A minibinder for the loops of 2-iminobutanoate/2-iminopropanoate deaminase

The surface that the binder covers on 2-iminobutanoate/2-iminopropanoate deaminase consists almost entirely of loops, rich in proline and histidine. Proline rings offer rigid nonpolar surface, histidines can both pack and form hydrogen bonds, and loops often leave backbone groups free for a partner.

The target sequence is: MDLIHTPHATPPAGHYSQAVRANGFVFVSGQLGFLPAAKPGERPQLAQGVAAQTEAALRSLAAILQAAGASMASVVNVTVYIPDVGLWNDVNSVYERSFGDHKPARAIVPTRELHYGALVEISAVAVVPQG

The binder, a helical miniprotein of 79 residues, starts as: SAEKKYELLLKMTKEKLKKAIVAVARVMAGGGTDSGLKETSVKDWTEEEIIDRIMWMVGFADDKQQDLIEAALEEILNQ

Predicted starting complex, target first:
């Protein structure tokens, strides 16, 4: 079992890893759409709007997968959390562009308020290709 | 302040920066417990990457955590 840490993705802000790799699978923690902080030590801000947040979250997911020896193409399951079902179409448009012809198992789940006021959170499971 | 923490980090060797990121991660995880992040987790990171990750955590820290982080960084720098 390997704990995955990469400087190229949103860091964890609590008691969890960016991902865990075990038995040929990679389990990626929920990714939020943060931008780099404007100044060192300033609270990072979420990208403006759900489309930009989804792009940022998927970019972070892709970086974590790469660090784990996987890729977006090897994702098998995705769960997308949104605080309002009215955001579904905007999230889905970005999602479809990012995955292209690859169609992982998926749920988009309307919730209540996400942490930090986020408009989207994305977790995923991928397989590590066999060598 | 955030500026002071940043200045402290800029004075550290990479060996001290690896200790610093572990200490800060422990503070953010509630203190007293292992955060799961180890010095070996960041062995291939650059100094800039380690500093940026620490300052990201500083950006989310509350006032108590800010004080704990600053004290930990001062202690590590003076080792």
């Amino acid at each position: 079992m390997d704990l995955i840490h990469t400087p190229h993705a949103t860091p964890p802000a609590g008691h969890y890893s960016q991902a865990v790799r075990a038995n040929g699978f990679v389990f990626v923690s929920g990714q939020l759409g943060f931008l780099p902080a404007a100044k060192p030590g300033e609270r990072p801000q979420l990208a403006q709007g759900v489309a930009a947040q989804t792009e940022a979250a998927l970019r972070s997911l892709a970086a974590i997968l790469q660090a784990a020896g996987a890729s977006m193409a090897s994702v098998v399951n995705v769960t997308v959390y949104i605080p309002d079902v009215g955001l579904w179409n905007d999230v889905n448009s970005v999602y479809e562009r990012s995955f292209g012809d690859h169609k992982p198992a998926r749920a988009i789940v309307p919730t209540r308020e996400l942490h930090y006021g986020a408009l989207v959170e994305i977790s995923a499971v991928a397989v590590v290709p066999q060598g | 302040s955030a500026e002071k923490k940043y200045e402290l980090l800029l004075k550290m060797t990479k060996e001290k920066l690896k200790k610093a990121i572990v200490a800060v991660a422990r503070v953010m995880a509630g203190g007293g417990t292992d955060s799961g992040l180890k010095e070996t987790s960041v062995k291939d990171w650059t100094e800039e990457e380690i500093i940026d990750r620490i300052m990201w955590m500083v950006g989310f820290a509350d006032d108590k955590q800010q004080d704990l982080i600053e004290a930990a960084l001062e202690e590590i720098l003076n080792q």

All structures here are predicted, and every effect on binding comes from a calculation on the modelled interface, with nothing measured in the laboratory. Each mutant is made from the best design so far and compared with it.

The first mutant changes binder arginine 53 to asparagine, and it ranks far better. The starting design has no reliable placement on the target, whereas now Asn53, in helix 3, hydrogen-bonds to the backbone of target Pro7. A short amide may suit a close approach to this loop better than a long, charged side chain. The replacement is kept.

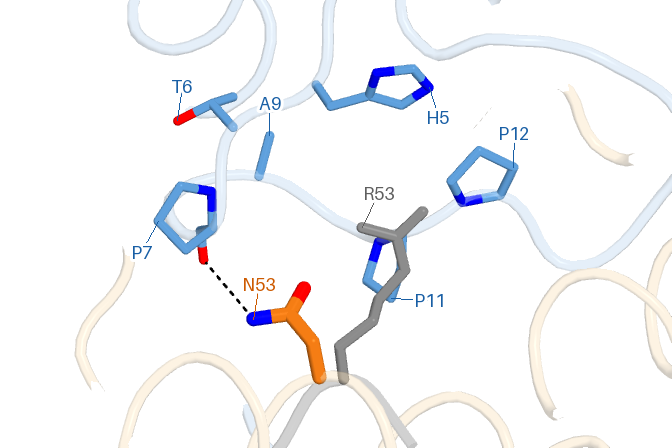
Arginine 53 to asparagine near target Thr6, Pro7 and Pro11, with the old side chain gray, the new one orange and target residues blue. Only one of the repeated predictions is pictured each time, with dashes for its possible hydrogen bonds; some don't hold up in repeat predictions, and the text doesn't count them.

With serine 41 to aspartate, the modelled interface improves. In the binder's loop, Ser41 only rests against target His5, while Asp41 adds a hydrogen bond to it, probably because a carboxylate is a good acceptor for histidine. Backbone hydrogen bonds also appear from binder Ala29 to target His15 and from binder Gly36 to target His5. Asp41 is carried forward.

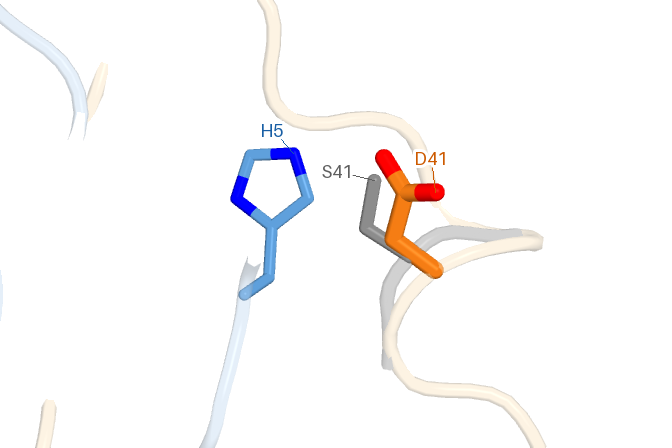
Serine 41 to aspartate beside target His5.

Changing alanine 29 to leucine ranks far worse. This helix 2 position trades its backbone hydrogen bond to target His15 for contact with target Gly14. Binder Met28 and Phe60 both leave target Ala13, and Asp41 loses its hydrogen bond, although binder Glu49 gains one to target His8. The larger side chain seems to displace its neighbours.

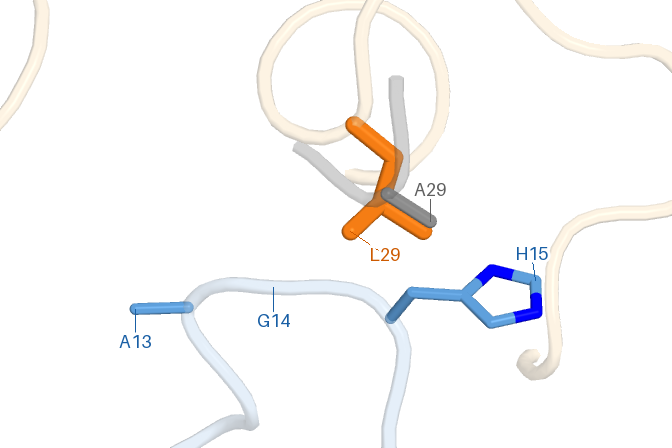
Alanine 29 to leucine with target Ala13, Gly14 and His15.

The modelled interface deteriorates sharply with glycine 59 to leucine. Gly59, in helix 3, only grazes the target loop from Gly41 to Pro44. Leucine lies against Arg43 and Pro44 there, but binder Ala2 and Met55 lose touch with target Gly41 and Pro40 respectively, and the Gly36 hydrogen bond disappears. Having no side chain probably lets the helix sit close.

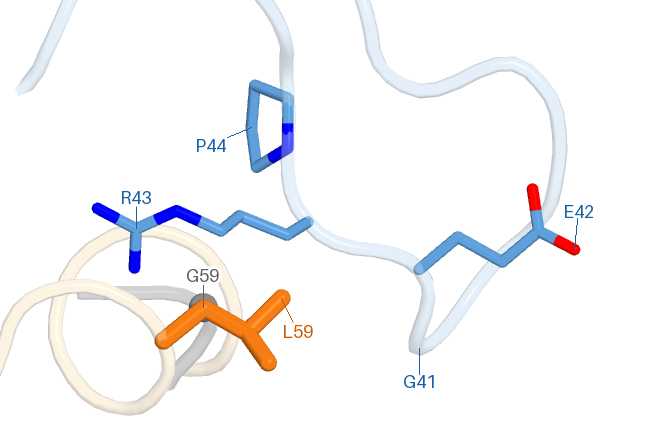
Glycine 59 to leucine with target Gly41, Glu42, Arg43 and Pro44.

Glutamate 49 to glutamine leaves the ranking about the same. Either side chain reaches from helix 3 to target Pro7, so the charge appears unimportant to this contact. The best design so far retains Glu49.

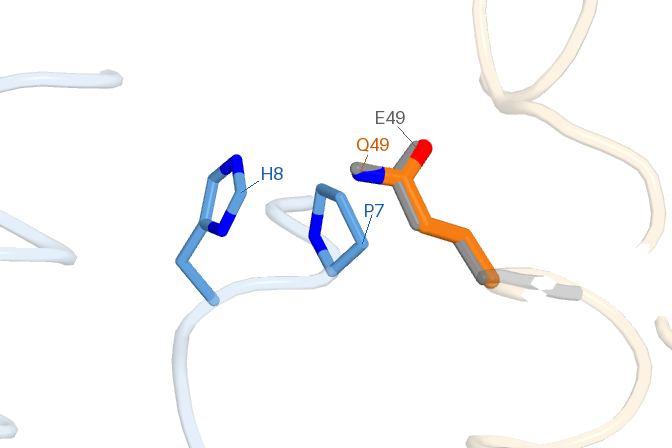
Glutamate 49 to glutamine beside target Pro7 and His8.

Lengthening aspartate 41 to glutamate gives a mutant that ranks worse. Glu41 still hydrogen-bonds to target His5 and also touches target Leu3. However, binder Ala29 exchanges its bond to target His15 for contact with Gly14, and binder Phe60 leaves target Ala13. Accommodating the extra methylene may shift the binder, so a preserved local bond is no guarantee of a preserved interface.

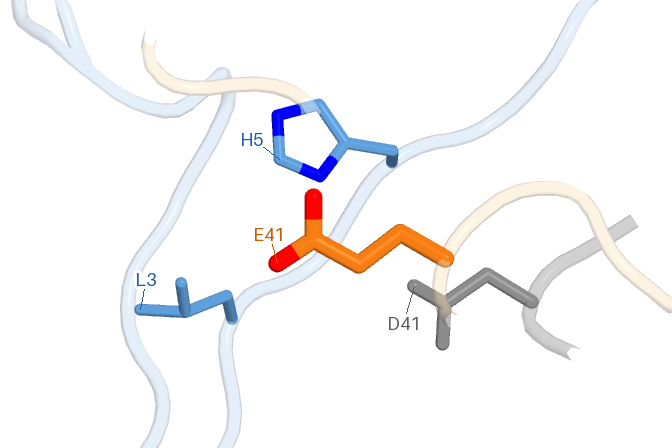
Aspartate 41 to glutamate with target Leu3 and His5.

On changing glycine 36 to tyrosine, the modelled interface deteriorates. This loop position now leans on target His5 without its backbone hydrogen bond, and binder Asp41 loses its bond to the same histidine. A bulky ring plausibly disturbs a loop shape that glycine permits.

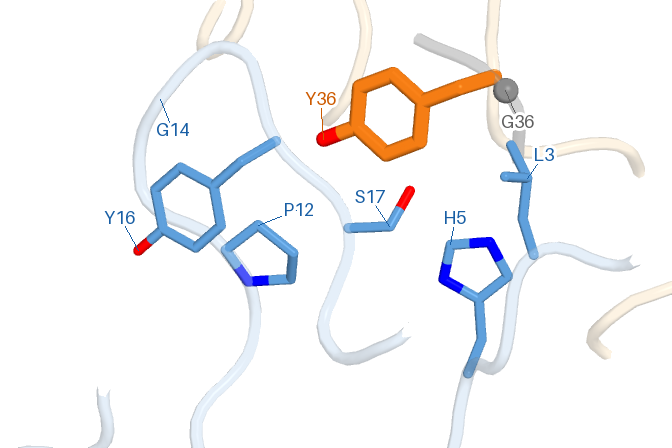
Glycine 36 to tyrosine among target Leu3, His5, Pro12 and Tyr16.

Aspartate 41 to asparagine ranks worse. Asn41 stays against target His5 but no longer hydrogen-bonds to it. Since the two side chains are nearly equal in size, this result and the glutamate mutant together suggest that both the carboxylate and its short reach matter.

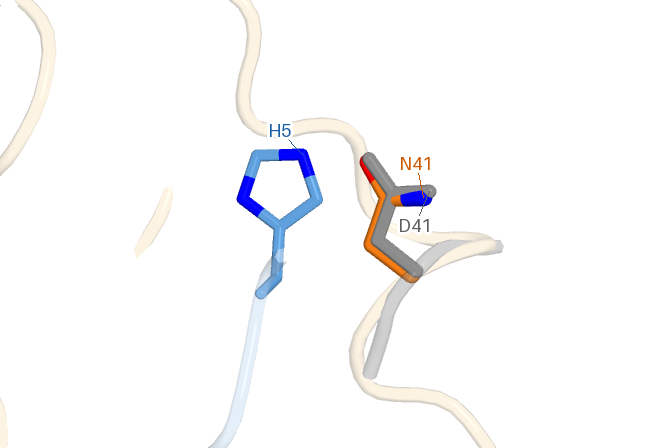
Aspartate 41 to asparagine next to target His5.

The mutant with leucine 37 to glutamine ranks far worse. Both residues contact target His5 from the binder's loop, but neighbouring Gly36 loses its backbone hydrogen bond. A polar amide may be a poor substitute for hydrocarbon against the histidine ring.

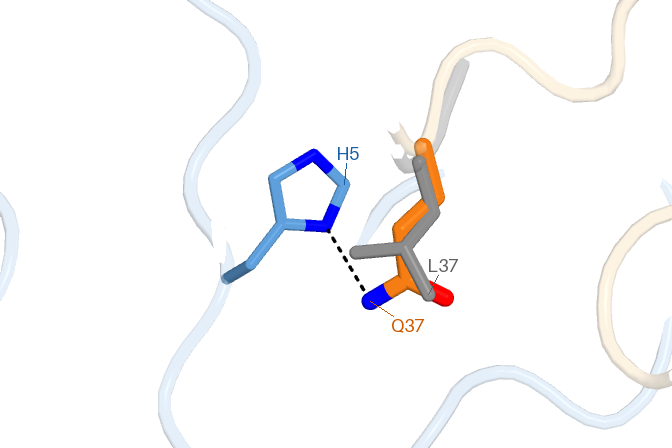
Leucine 37 to glutamine beside target His5.

Two replacements come together, alanine 2 to glutamine and tryptophan 56 to threonine, and the modelled interface improves greatly. In helix 1, Gln2 touches target Gly41 as alanine does. In helix 3, Trp56 spans target Thr10, Pro11, Phe34 and Pro44, while Thr56 keeps only the prolines. Binder Gly59 gains a hydrogen bond from its backbone to that of target Gly41, and binder Phe60 reaches target Thr10. Removing the large indole may let the helix settle closer, but neither replacement is tested alone, so the credit cannot be assigned. Both are carried forward.

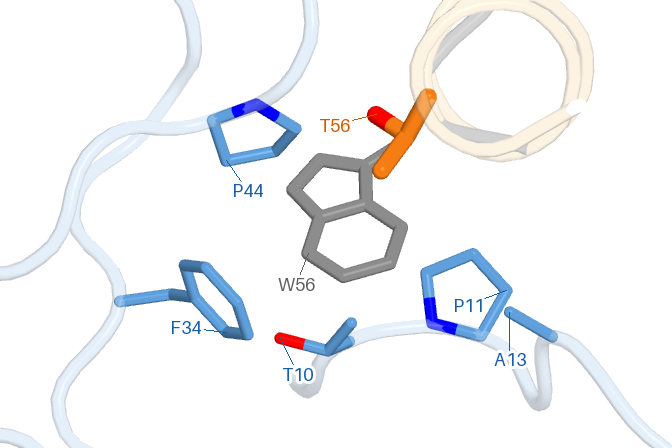
Tryptophan 56 to threonine among target Thr10, Pro11, Phe34 and Pro44.

Leucine 37 to methionine makes little difference to the ranking, and leucine stays. Met37 keeps the contact with target His5, while the Gly36 hydrogen bond is lost, just as with glutamine. That loss alone therefore seems insufficient to explain the glutamine result, and nonpolar character at position 37 is the likelier requirement.

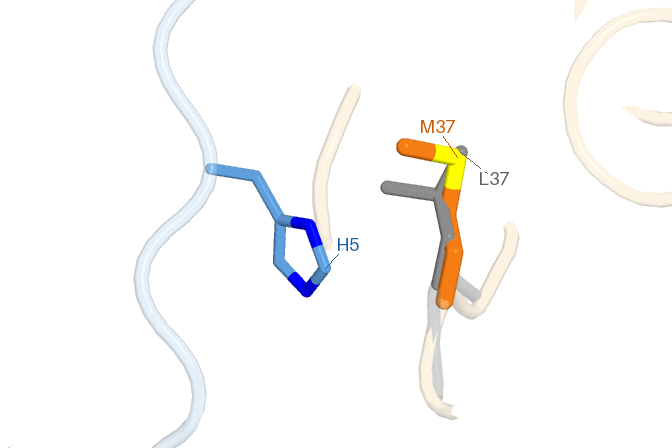
Leucine 37 to methionine next to target His5.

Pairing glutamate 49 to leucine with methionine 55 to threonine leaves the modelled interface about as good as before. Leu49 adds target His8 to the Pro7 contact, while Thr55, also in helix 3, keeps target Pro40 but gives up Gly41. Both replacements may be neutral, or their effects may cancel. Neither is kept.

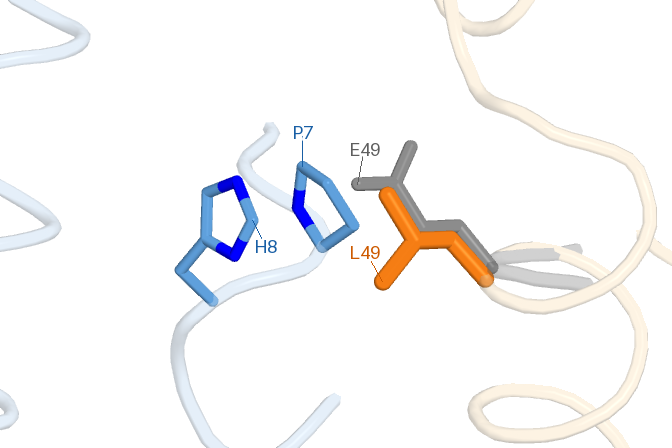
Glutamate 49 to leucine with target Pro7 and His8.

Alanine 29 to valine together with valine 58 to proline ranks far worse. The binder adopts a different placement. Position 29, formerly bonded to target His15, meets target Ala51 and Glu55, and position 58 moves from the fringe of target Gly41 to target Met72. Proline may distort helix 3, and a branched residue may crowd position 29, but the two effects cannot be separated.

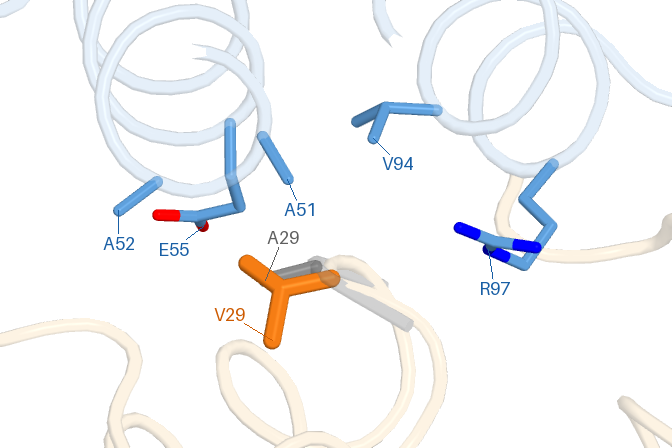
Alanine 29 to valine, with the old binder laid onto the new pose, near target Ala51, Glu55, Val94 and Arg97.

With methionine 28 to arginine and methionine 55 to glycine, the modelled interface deteriorates greatly. Arg28, in helix 2, retains the contact with target Ala13 and adds a hydrogen bond to its backbone. Gly55 swaps packing against target Pro40 and Gly41 for a main-chain hydrogen bond with Gly41. The new bonds do not account for the decline. Lost packing, glycine's weak helix propensity or the cost of burying a charge could each contribute.

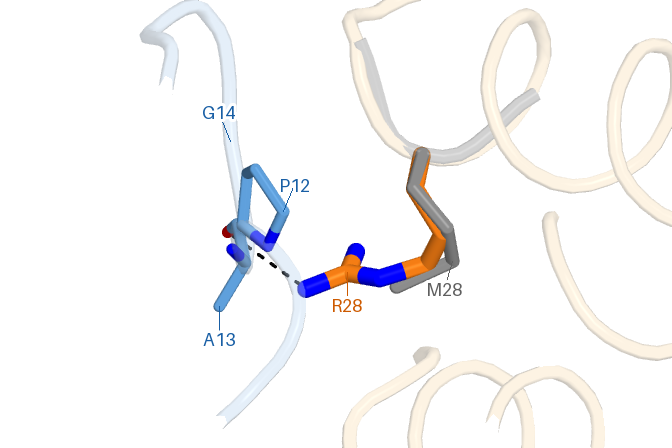
Methionine 28 to arginine with target Pro12, Ala13 and Gly14.

A mutant combining alanine 29 to aspartate and aspartate 41 to tyrosine ranks worse. Asp29 touches and hydrogen-bonds to target His15, in place of alanine's backbone bond. Tyr41 lies against target His5, but the hydrogen bonds to it from binder positions 36 and 41 are gone. Losing Asp41 could be explanation enough, which leaves the effect of Asp29 uncertain.

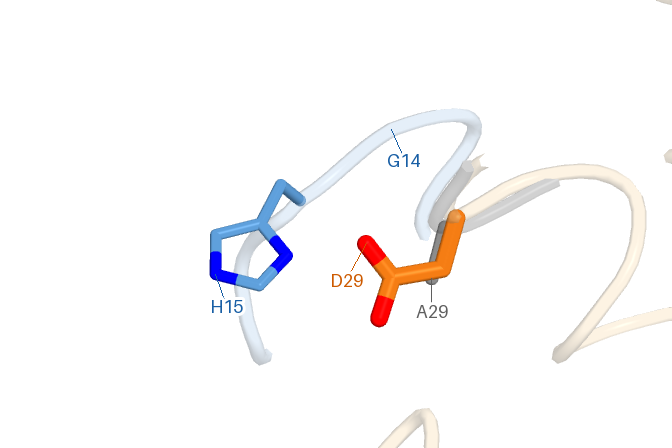
Alanine 29 to aspartate beside target Gly14 and His15.

The modelled interface deteriorates when leucine 37 to isoleucine accompanies aspartate 41 to histidine. Both positions still touch target His5, but His41 directs its hydrogen bond to the backbone of target Leu3 instead. Binder Asn53 gains contact with target Pro11. The result fits a preference for Asp41, though isoleucine may share the responsibility.

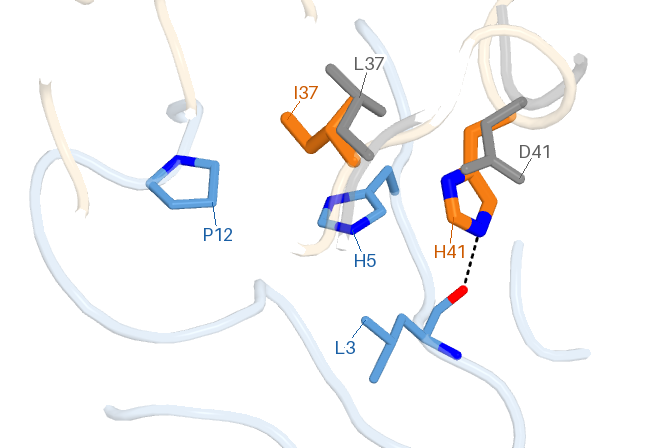
Aspartate 41 to histidine and leucine 37 to isoleucine with target Leu3, His5 and Pro12.

Shortening glutamate 49 to aspartate leaves the ranking essentially unchanged. The contact with target Pro7 persists, suggesting that length matters as little as charge here. Glu49 is retained.

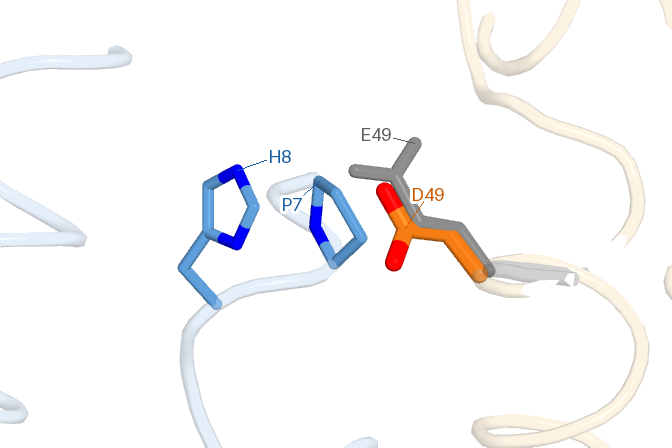
Glutamate 49 to aspartate near target Pro7 and His8.

The best design overall carries alanine 2 to glutamine, serine 41 to aspartate, arginine 53 to asparagine and tryptophan 56 to threonine. It ranks far better than the start, and its interface is predicted with confidence.

Its sequence is: SQEKKYELLLKMTKEKLKKAIVAVARVMAGGGTDSGLKETDVKDWTEEEIIDNIMTMVGFADDKQQDLIEAALEEILNQ

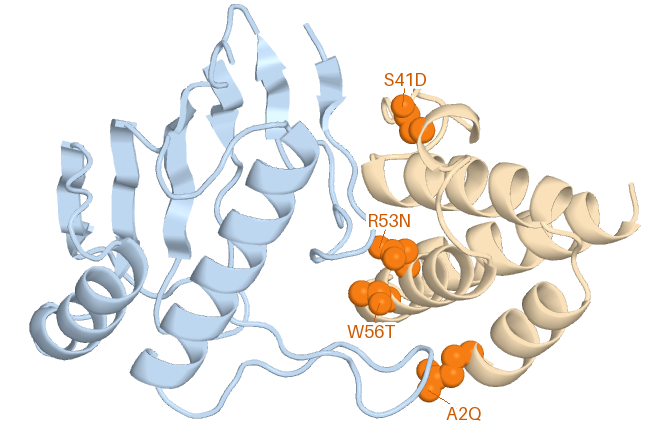
The whole final complex, with the target pale blue, the binder pale orange and the side chains that differ from the start as orange spheres.

Around target His5, the predictions favor a binder loop with aspartate at 41, glycine at 36 and a nonpolar leucine or methionine at 37. At target Pro7 they favor asparagine at binder position 53, bonding to the backbone, while nearby position 49 accepts glutamate, glutamine or aspartate. Binder Trp45 covers target His5 to Pro7, and binder Phe60 touches target Thr10, Ala13, Phe34, Arg43, Pro44 and Tyr116. Both aromatics look central in the model, though neither is varied.

Elsewhere the predictions favor small residues where the binder's backbone meets the target: alanine at 29 by target His15, and glycine at 59 by target Gly41. They also prefer threonine at 56 paired with glutamine at 2. They argue against bulk at 29, 36 and 59, a polar amide at 37, and giving up Asp41. Less certainly, since the evidence comes from paired replacements, they discourage arginine at 28 and a new proline or glycine within helix 3.